# Shaping a minibinder against DNA protection during starvation protein 2

How can one small protein complement both oily and charged surface? This site on DNA protection during starvation protein 2, from Alphaproteobacteria, places aromatic and aliphatic side chains alongside glutamates and loops. Covering nonpolar groups is generally favorable, whereas stripping water from polar groups carries a cost unless they find new partners.

The target sequence is: MSTSQVLNIETPKVDPIKTGVSAEVREQLAKHLSVILAETYMLTVKSHLYHWNVVGPLFKSIHDLTEEHYENLFAATDDLAERIRALGHRAPVNVDEGKLNLTVSLPAGGMPNAFEMIEDLVRSHEMIAAEMRDMAAYAGDNSDPVTEDLLTQRITFHDKAAWMLRAVITE

The starting design, a helical minibinder of 67 residues, is: SKSDEKNFKRLMEQMIVLAEMLGPDFLDSPSFQAALESMEEYAKSLDPEAYEAFQEFKEELEKIKNQ

Modelled complex:
Amino acid sequence: MSTSQVLNIETPKVDPIKTGVSAEVREQLAKHLSVILAETYMLTVKSHLYHWNVVGPLFKSIHDLTEEHYENLFAATDDLAERIRALGHRAPVNVDEGKLNLTVSLPAGGMPNAFEMIEDLVRSHEMIAAEMRDMAAYAGDNSDPVTEDLLTQRITFHDKAAWMLRAVITE
Amino acid sequence: SKSDEKNFKRLMEQMIVLAEMLGPDFLDSPSFQAALESMEEYAKSLDPEAYEAFQEFKEELEKIKNQ
């Protein structure tokens, strides 16, 4: 038997994760969390850009809220990535292969005015929270209360962010 | 200020992660390009070191695009 045959014998991979969550469920969770992670990064960047570019009578409110928000969002990227790692997957999982349908986008063309910034941010927070609700329910239904709890905490932040931002332009 | 430079560096790092996650079609999108233009104008306003860092960041984006 040649040395190359011996060296090419691969040991079967053993799933070291013994949490009661199947490998198939962990893979689905990791895929969906990676989408949420990308959207969280996108919203972090967008909040940062608006923080720099806002002008007018709403300046102080938007400038301060977007700063609080991008700091929270950025910290959350670490929490999301670590959860993906704990489920046994690389973070981030490559999401470009499936033509990612992100619900959060960067502004195209010129910078929106302050009112449009608020509307865009509110929509972004509400859309990502809706996705998080769906995934939290999936996690809970599949014996992963840790992911459910993480996403529930994120939903709390997004709902409050949307409320605070909407209040800036509410009569 | 040093806080503004730190935050700008963090934004560039976040953009790199996002580019790696979403790939070359995202990097060519009008919205990503508009964000890069806004970032370039901001880097010019900070100082020459920030502008040089932004140029290095653009080179890193080109490497990602060509993977």

All structures and outcomes here are model predictions, and none has been tested by experiment. Each round compares a variant with the parent, the best design so far, which stays in place unless the variant improves on it. Substitutions are always in the binder.

## Helix 1 against the target's helices

Round 1 sets R10W and Q14L against the parent, and the predicted advantage goes to the parent by a wide margin. Binder Arg10 originally forms a salt bridge with target Glu71 and lies against Phe74, while binder Gln14 touches target Tyr41 and Phe74. The variant cannot be placed reliably, so its contacts are unknown. Tryptophan cannot supply the salt bridge, but either substitution could be responsible.

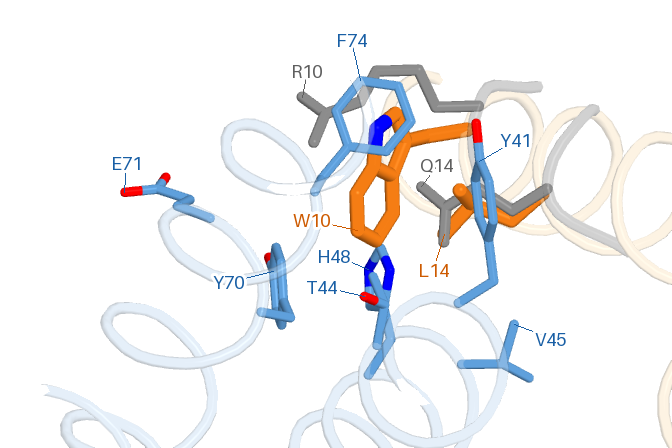
R10W and Q14L near target Tyr41, Glu71 and Phe74, with old side chains gray, new ones orange and target residues blue. The close-ups each come from a single predicted structure, whose polar contacts are dashed; the discussion ignores those that don't recur across predictions.

Round 2 tests M15P with F32L, and the computed verdict is a large loss. In the parent, Met15 rests on target Val45, and Phe32 grazes target Leu106. Again, no trustworthy arrangement emerges for the variant. Proline lacks the amide hydrogen that helical hydrogen bonding requires, so a distorted helix 1 is a plausible cause, although F32L may contribute.

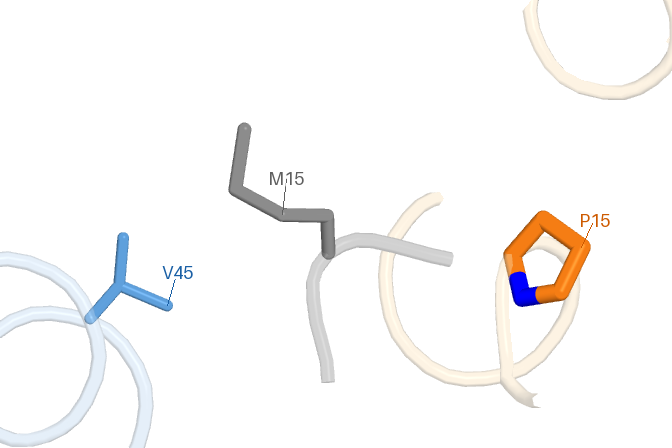
M15P beside target Val45, with the variant laid onto the earlier design's pose.

## Helix 3 and target Trp52

Per the model, M39F with Y42R in round 3 probably leaves recognition of the target intact. Binder Met39 only brushes target Leu49 and Trp52, whereas phenylalanine settles against both and reaches Val45. Binder Arg42 lies on target Trp52, as the tyrosine does. Meanwhile, binder Ser38 loses its hydrogen bond to target Asn53, which may cancel the added packing.

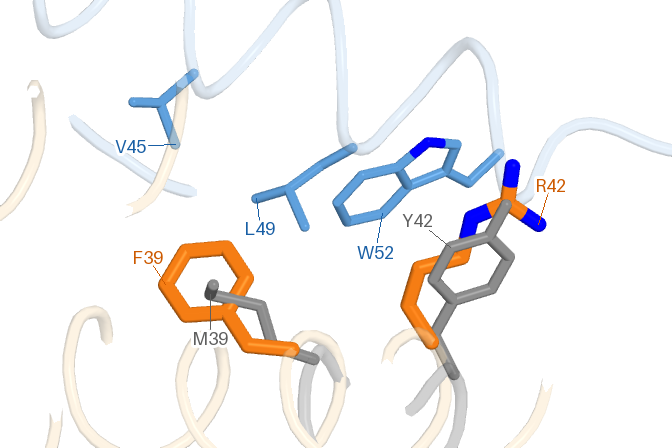
M39F and Y42R with target Val45, Leu49 and Trp52.

## The middle and start of helix 1

In round 4, Q14I produces much tighter predicted binding than the parent. Isoleucine keeps the glutamine's contacts with target Tyr41 and Phe74 and adds Thr44 and Val45. A hydrocarbon side chain probably suits this largely nonpolar patch because it has no amide to dehydrate. Elsewhere, binder Met21 gains contact with target Tyr41 and a backbone-to-backbone hydrogen bond with Val95, and binder Phe26 reaches target Glu97. This variant becomes the parent.

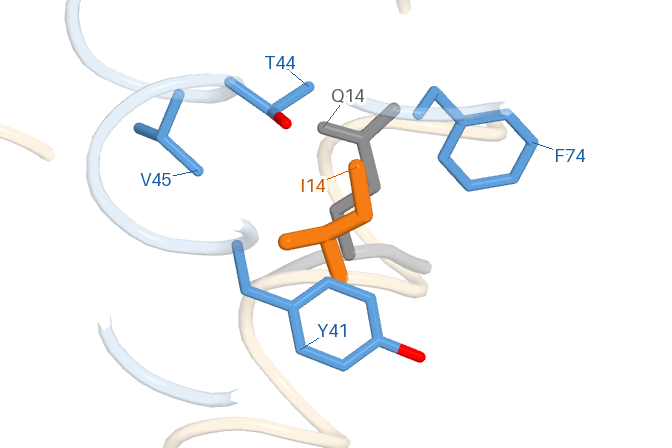
Q14I among target Tyr41, Thr44, Val45 and Phe74.

Round 5 compares S3K plus N7D with the parent, and the modelled advantage goes to the variant. Binder Ser3 has no lasting contact, but lysine forms salt bridges with target Glu67 and Glu71 and a hydrogen bond to Tyr70. Binder Asp7, like the asparagine, touches target His48 and hydrogen-bonds to Tyr70, though it brings negative charge close to Glu71. The lysine looks the likelier source of the gain, but the pair does not separate them. Both are carried forward.

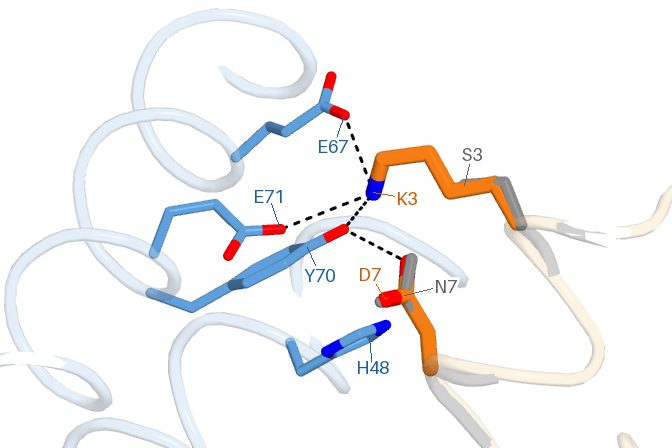
S3K and N7D with target His48, Glu67, Tyr70 and Glu71.

## Beside the target's loops

For S31Y with M39K in round 6, the predicted verdict is a heavy loss. Binder Ser31 sits against target Leu106; tyrosine instead meets target Val45, Val104 and Ser105 and hydrogen-bonds to the backbone of Met42. Binder position 39 remains marginal. Binder Phe8 loses target Trp52 and binder Met15 loses target Val45, suggesting that the new contacts displace established ones.

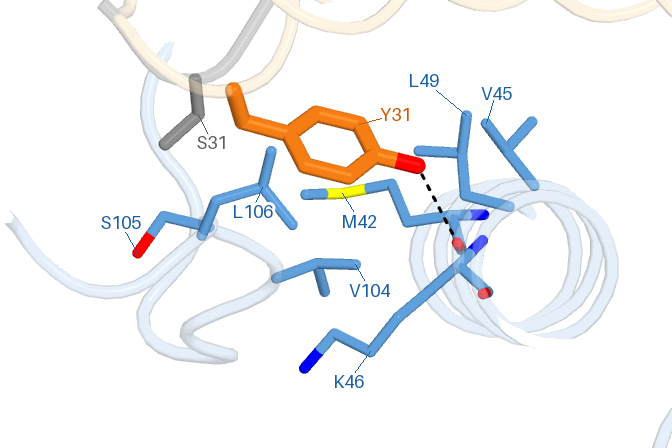
S31Y near target Met42, Val45, Val104, Ser105 and Leu106.

Round 7 introduces V17I and E20R, which according to the model probably leave recognition unchanged. Binder position 17 rests on target Tyr41 with either side chain, and binder position 20 only skims target Asn94 with either charge. Even a charge reversal may matter little at such a peripheral position. Neither substitution is kept.

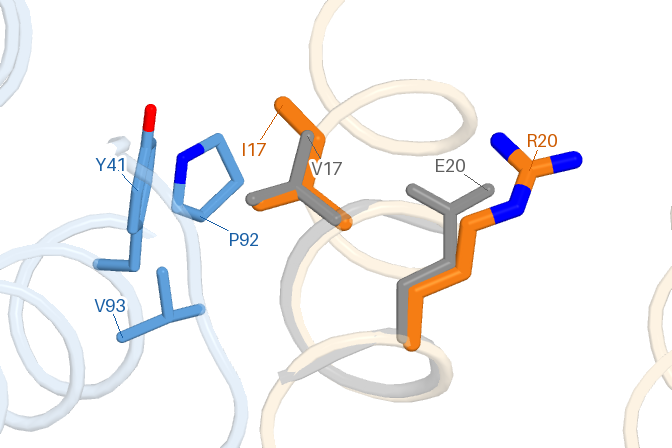
V17I and E20R with target Tyr41, Pro92 and Val93.

## Around target Glu71 and Met42

In round 8, R10Y with F26K produces far looser computed binding than the parent. Binder Tyr10 still covers target Phe74 but gives up the salt bridge to Glu71. Binder Phe26 lies against target Met42 and Glu97, whereas lysine finds no stable partner, and binder Leu22 also loses target Leu100. Both charge pairing and nonpolar packing appear to suffer.

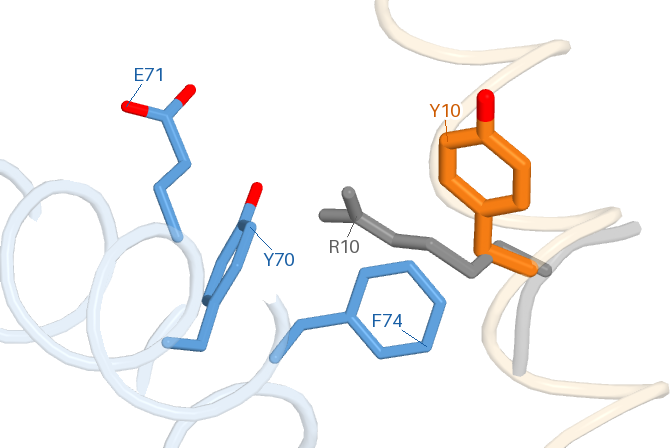
R10Y beside target Tyr70, Glu71 and Phe74.

Round 9 sets R10F alone against the parent, and the parent has the predicted advantage. Contact with target Phe74 survives, while the salt bridge to Glu71 disappears. This single substitution suggests that arginine does two jobs: its long side chain covers the ring, and its charged tip pairs with the carboxylate. Phenylalanine can do only the first.

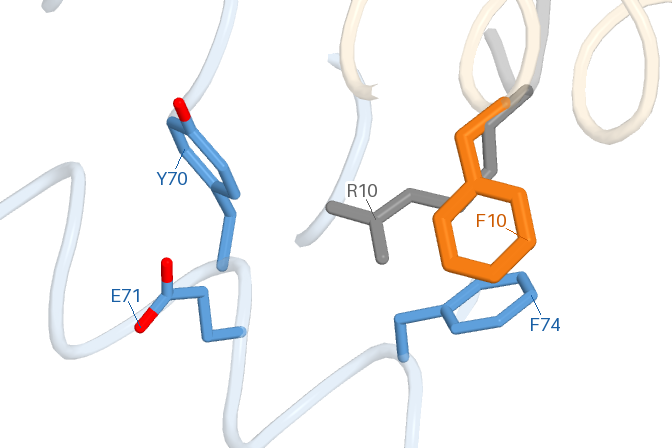
R10F with target Tyr70, Glu71 and Phe74.

Round 10 tests L18T with Y42F, and the modelled verdict is a large loss. Binder Leu18 spans target Ala38, Tyr41 and Met42, but the shorter, more polar threonine reaches only Met42. Binder Ile14 also loses target Val45, while binder position 42 stays on target Trp52. Thinner packing along helix 1 is the likelier explanation, though L18T is not isolated.

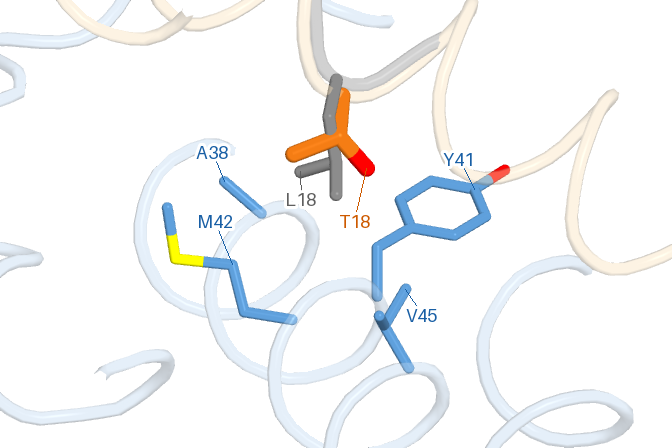
L18T among target Ala38, Tyr41, Met42 and Val45.

Per the model, D7H with R10N in round 11 probably impairs recognition. Binder His7 keeps the aspartate's contacts, adds packing against target Tyr70 and Glu71, and replaces a like-charge approach to Glu71 with a hydrogen bond. Binder Asn10 retains target Phe74 but lacks the salt bridge. In line with round 9, losing arginine seems to outweigh whatever histidine offers.

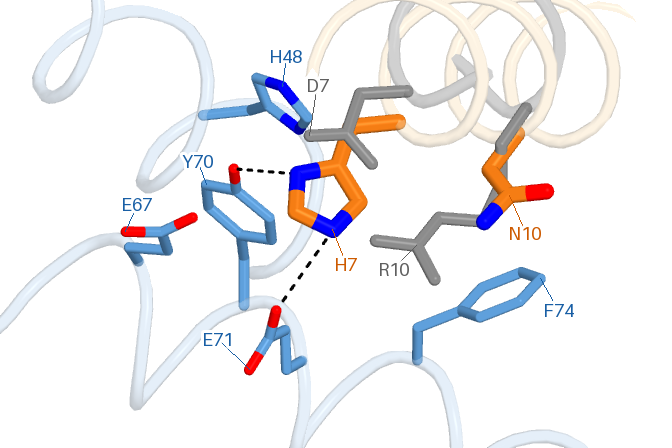
D7H and R10N near target His48, Tyr70, Glu71 and Phe74.

In round 12, K6R with L11V gives tighter predicted binding than the parent. Binder Lys6 has no persistent partner, whereas arginine forms a salt bridge with target Glu71, perhaps helped by its longer reach and broad charged group. Binder Val11 keeps the leucine's contacts with target Val45, His48 and Trp52, and binder Asp7 now also leans on target Tyr70. The gain belongs to the pair, and both enter the parent.

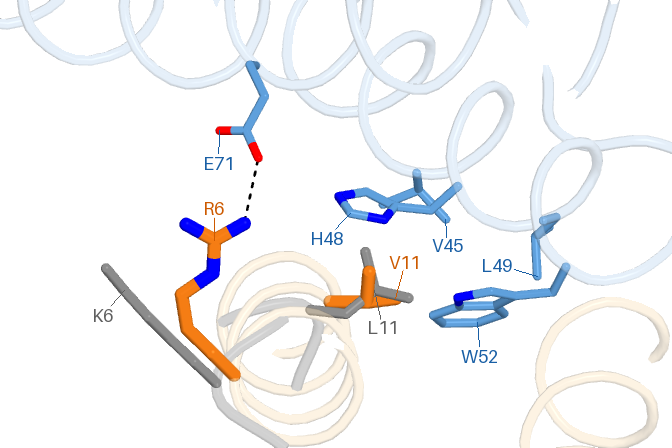
K6R and L11V with target Val45, His48, Trp52 and Glu71.

## The loop from target Val95 to Met111

Round 13 weighs E20Q and L22Y against the parent, with the computed advantage going to the parent. Binder position 20 loses its faint touch on target Asn94. Binder Leu22 nestles among target Val95, Leu100 and Leu102; tyrosine keeps Leu100 but otherwise turns to Ala38 and Met42. Binder Val17 loses target Pro92, and binder Met21 loses target Leu37 and its backbone hydrogen bond with Val95. The larger ring may unseat this end of helix 1.

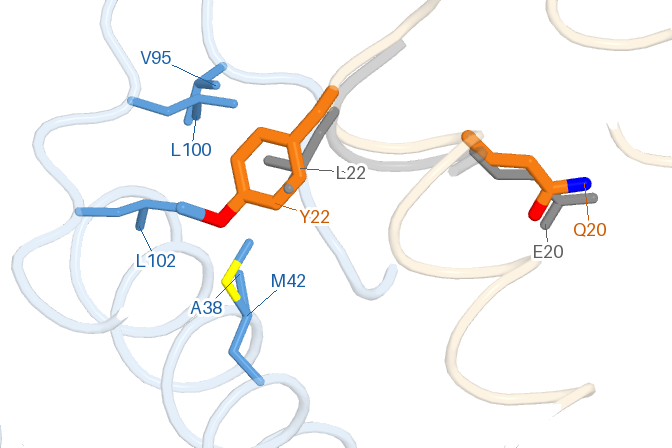
E20Q and L22Y near target Ala38, Met42, Val95, Leu100 and Leu102.

For F8L with A34F in round 14, the predicted verdict is neutral. Binder Ala34 hardly reaches the loop, while phenylalanine lies against target Pro107, Ala108, Gly110 and Met111. However, binder Leu8 only grazes target Trp52, which the original ring covers. Binder Lys3 also loses its salt bridge to target Glu71, and binder Ser38 its hydrogen bond to target Asn53. Gains and losses may balance, and the parent stays.

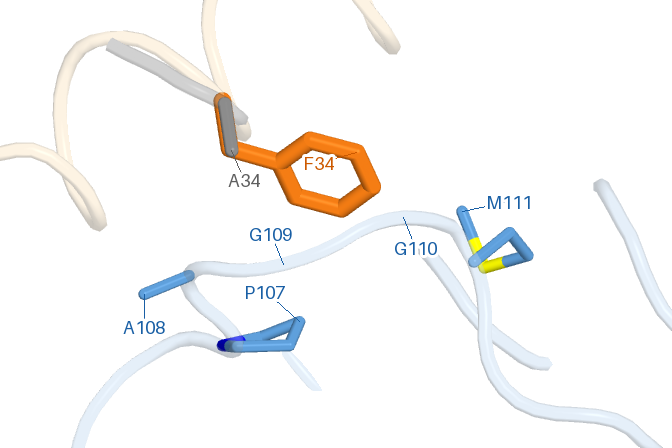
A34F beside the target segment from Pro107 to Met111.

## The surface around target Tyr41

According to the model, D7G with I14L in round 15 probably weakens recognition. Binder Leu14 touches the same target residues as isoleucine. Binder Gly7 merely brushes target His48 and Trp52, giving up the aspartate's packing and its hydrogen bond to Tyr70. Binder Lys3 and Arg6 lose their salt bridges to target Glu71, and Lys3 its hydrogen bond to target Tyr70. Flexible glycine may loosen the start of the helix, although leucine's different shape could also matter.

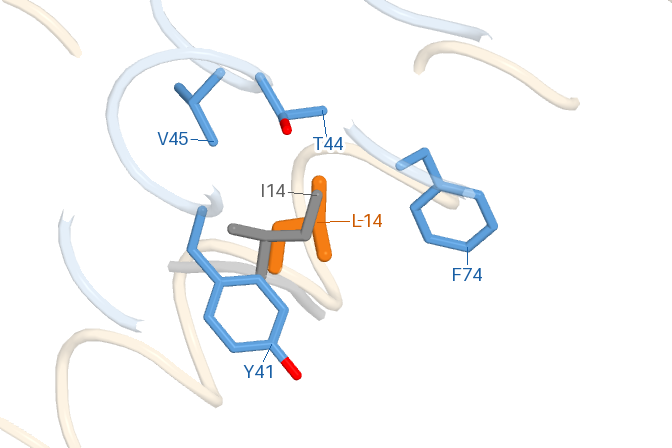
I14L among target Tyr41, Thr44, Val45 and Phe74.

In round 16, L18K with F26L produces much looser modelled binding than the parent. Binder Lys18 keeps target Met42 and reaches Val104, but abandons Ala38 and Tyr41. Binder position 26 loses target Met42. Binder Met15 and Val17 also shed contacts, though binder Ser31 gains a hydrogen bond to the backbone of target Leu106. A charge on this nonpolar patch is probably costly, and the missing ring may add to the cost.

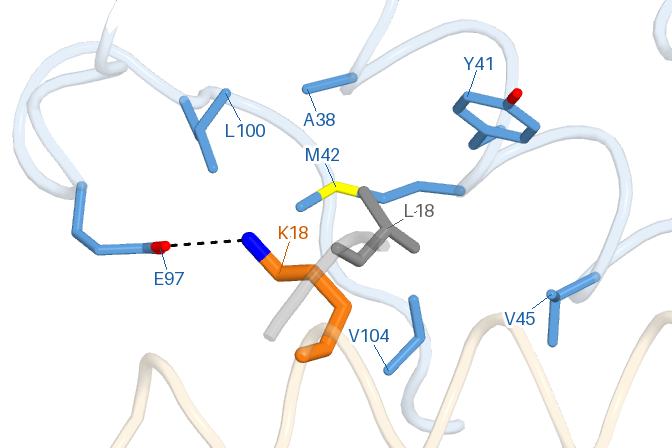
L18K near target Ala38, Tyr41, Met42 and Val104.

Round 17 matches I14V against the parent, and the prediction is a tie. Valine lets go of target Thr44 but keeps Tyr41, Val45 and Phe74. Contact with Thr44 therefore seems dispensable when a nonpolar, beta-branched side chain covers the rest of the patch. The parent retains Ile14.

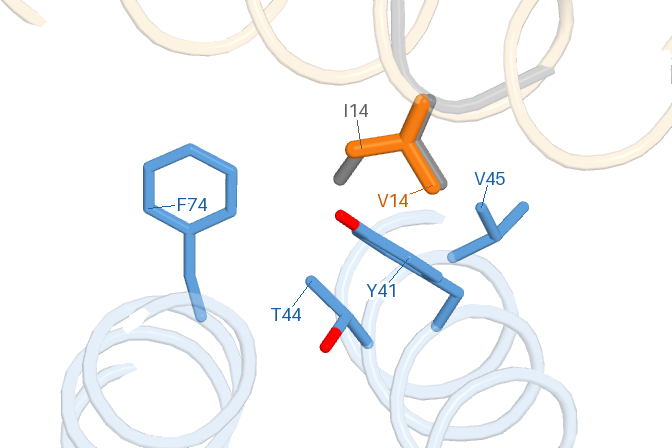
I14V with target Tyr41, Thr44, Val45 and Phe74.

## The flanks at target Glu97 and Trp52

Round 18 tests P24D, and the computed verdict is neutral. Neither proline nor aspartate at this position in binder helix 2 makes sustained contact with the target, which probably explains the tolerance. Proline is retained.

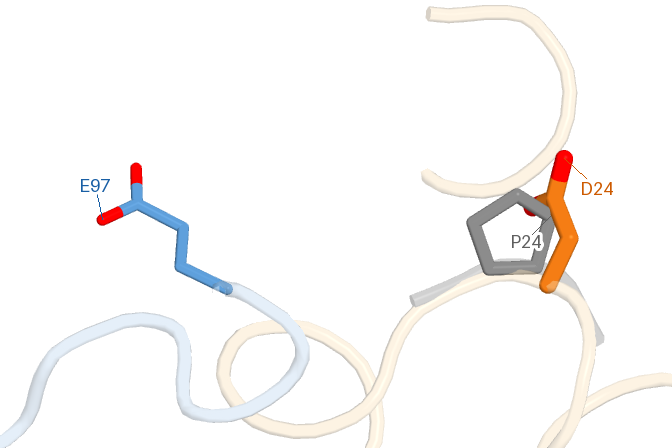
P24D shown with target Glu97.

Per the model, F8Y with A35F in round 19 probably impairs recognition. Binder position 8 stays on target Trp52. Binder Ala35 skims target Leu49 and Leu106, whereas phenylalanine presses against Val45 and Leu106. Binder Met39 gains packing against target Trp52, while binder Ser38 loses its hydrogen bond to target Asn53. That bond also disappears in neutral rounds, so the contacts do not readily explain this result.

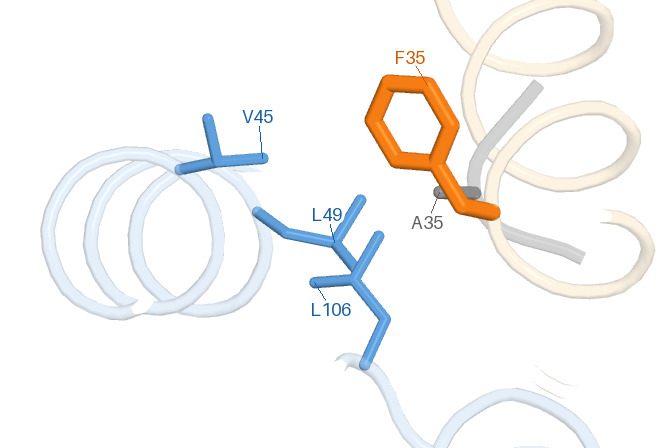
A35F beside target Val45, Leu49 and Leu106.

## The whole interface

The best design is the parent established in round 12, carrying S3K, K6R, N7D, L11V and Q14I. It is predicted to bind far better than the starting design, and its interface is modelled with confidence.

Its sequence is: SKKDERDFKRVMEIMIVLAEMLGPDFLDSPSFQAALESMEEYAKSLDPEAYEAFQEFKEELEKIKNQ

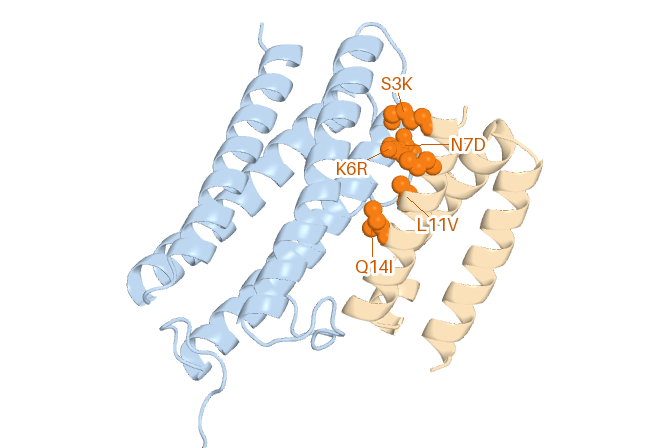
The whole final complex, with the target pale blue, the binder pale orange and side chains that differ from the start as orange spheres.

The predictions favor a binder whose helix 1 lays a nonpolar stripe, at positions 11, 14, 15, 17, 18, 21 and 22, across the surface around target Tyr41 and Val45 and the adjoining loop. The clearest evidence is at position 14, where isoleucine far outperforms glutamine and valine serves about equally well. Paired substitutions suggest keeping binder Leu18, Leu22 and Phe26, along with a small residue at 31. Binder Phe8 and Tyr42 cover target Trp52, though each is replaced in a neutral pair.

Near target Glu67 and Glu71, the predictions favor long, positive side chains: arginine at binder position 10 and, on evidence from pairs, Lys3 and Arg6. They argue against removing Arg10 and, less directly, against proline or glycine within helix 1, polar or charged residues at 18, and tyrosine at 22. Extra aromatic bulk on helix 3 adds contacts, yet no variant carrying it improves predicted binding, so new contacts are best sought where they leave the existing ones in place.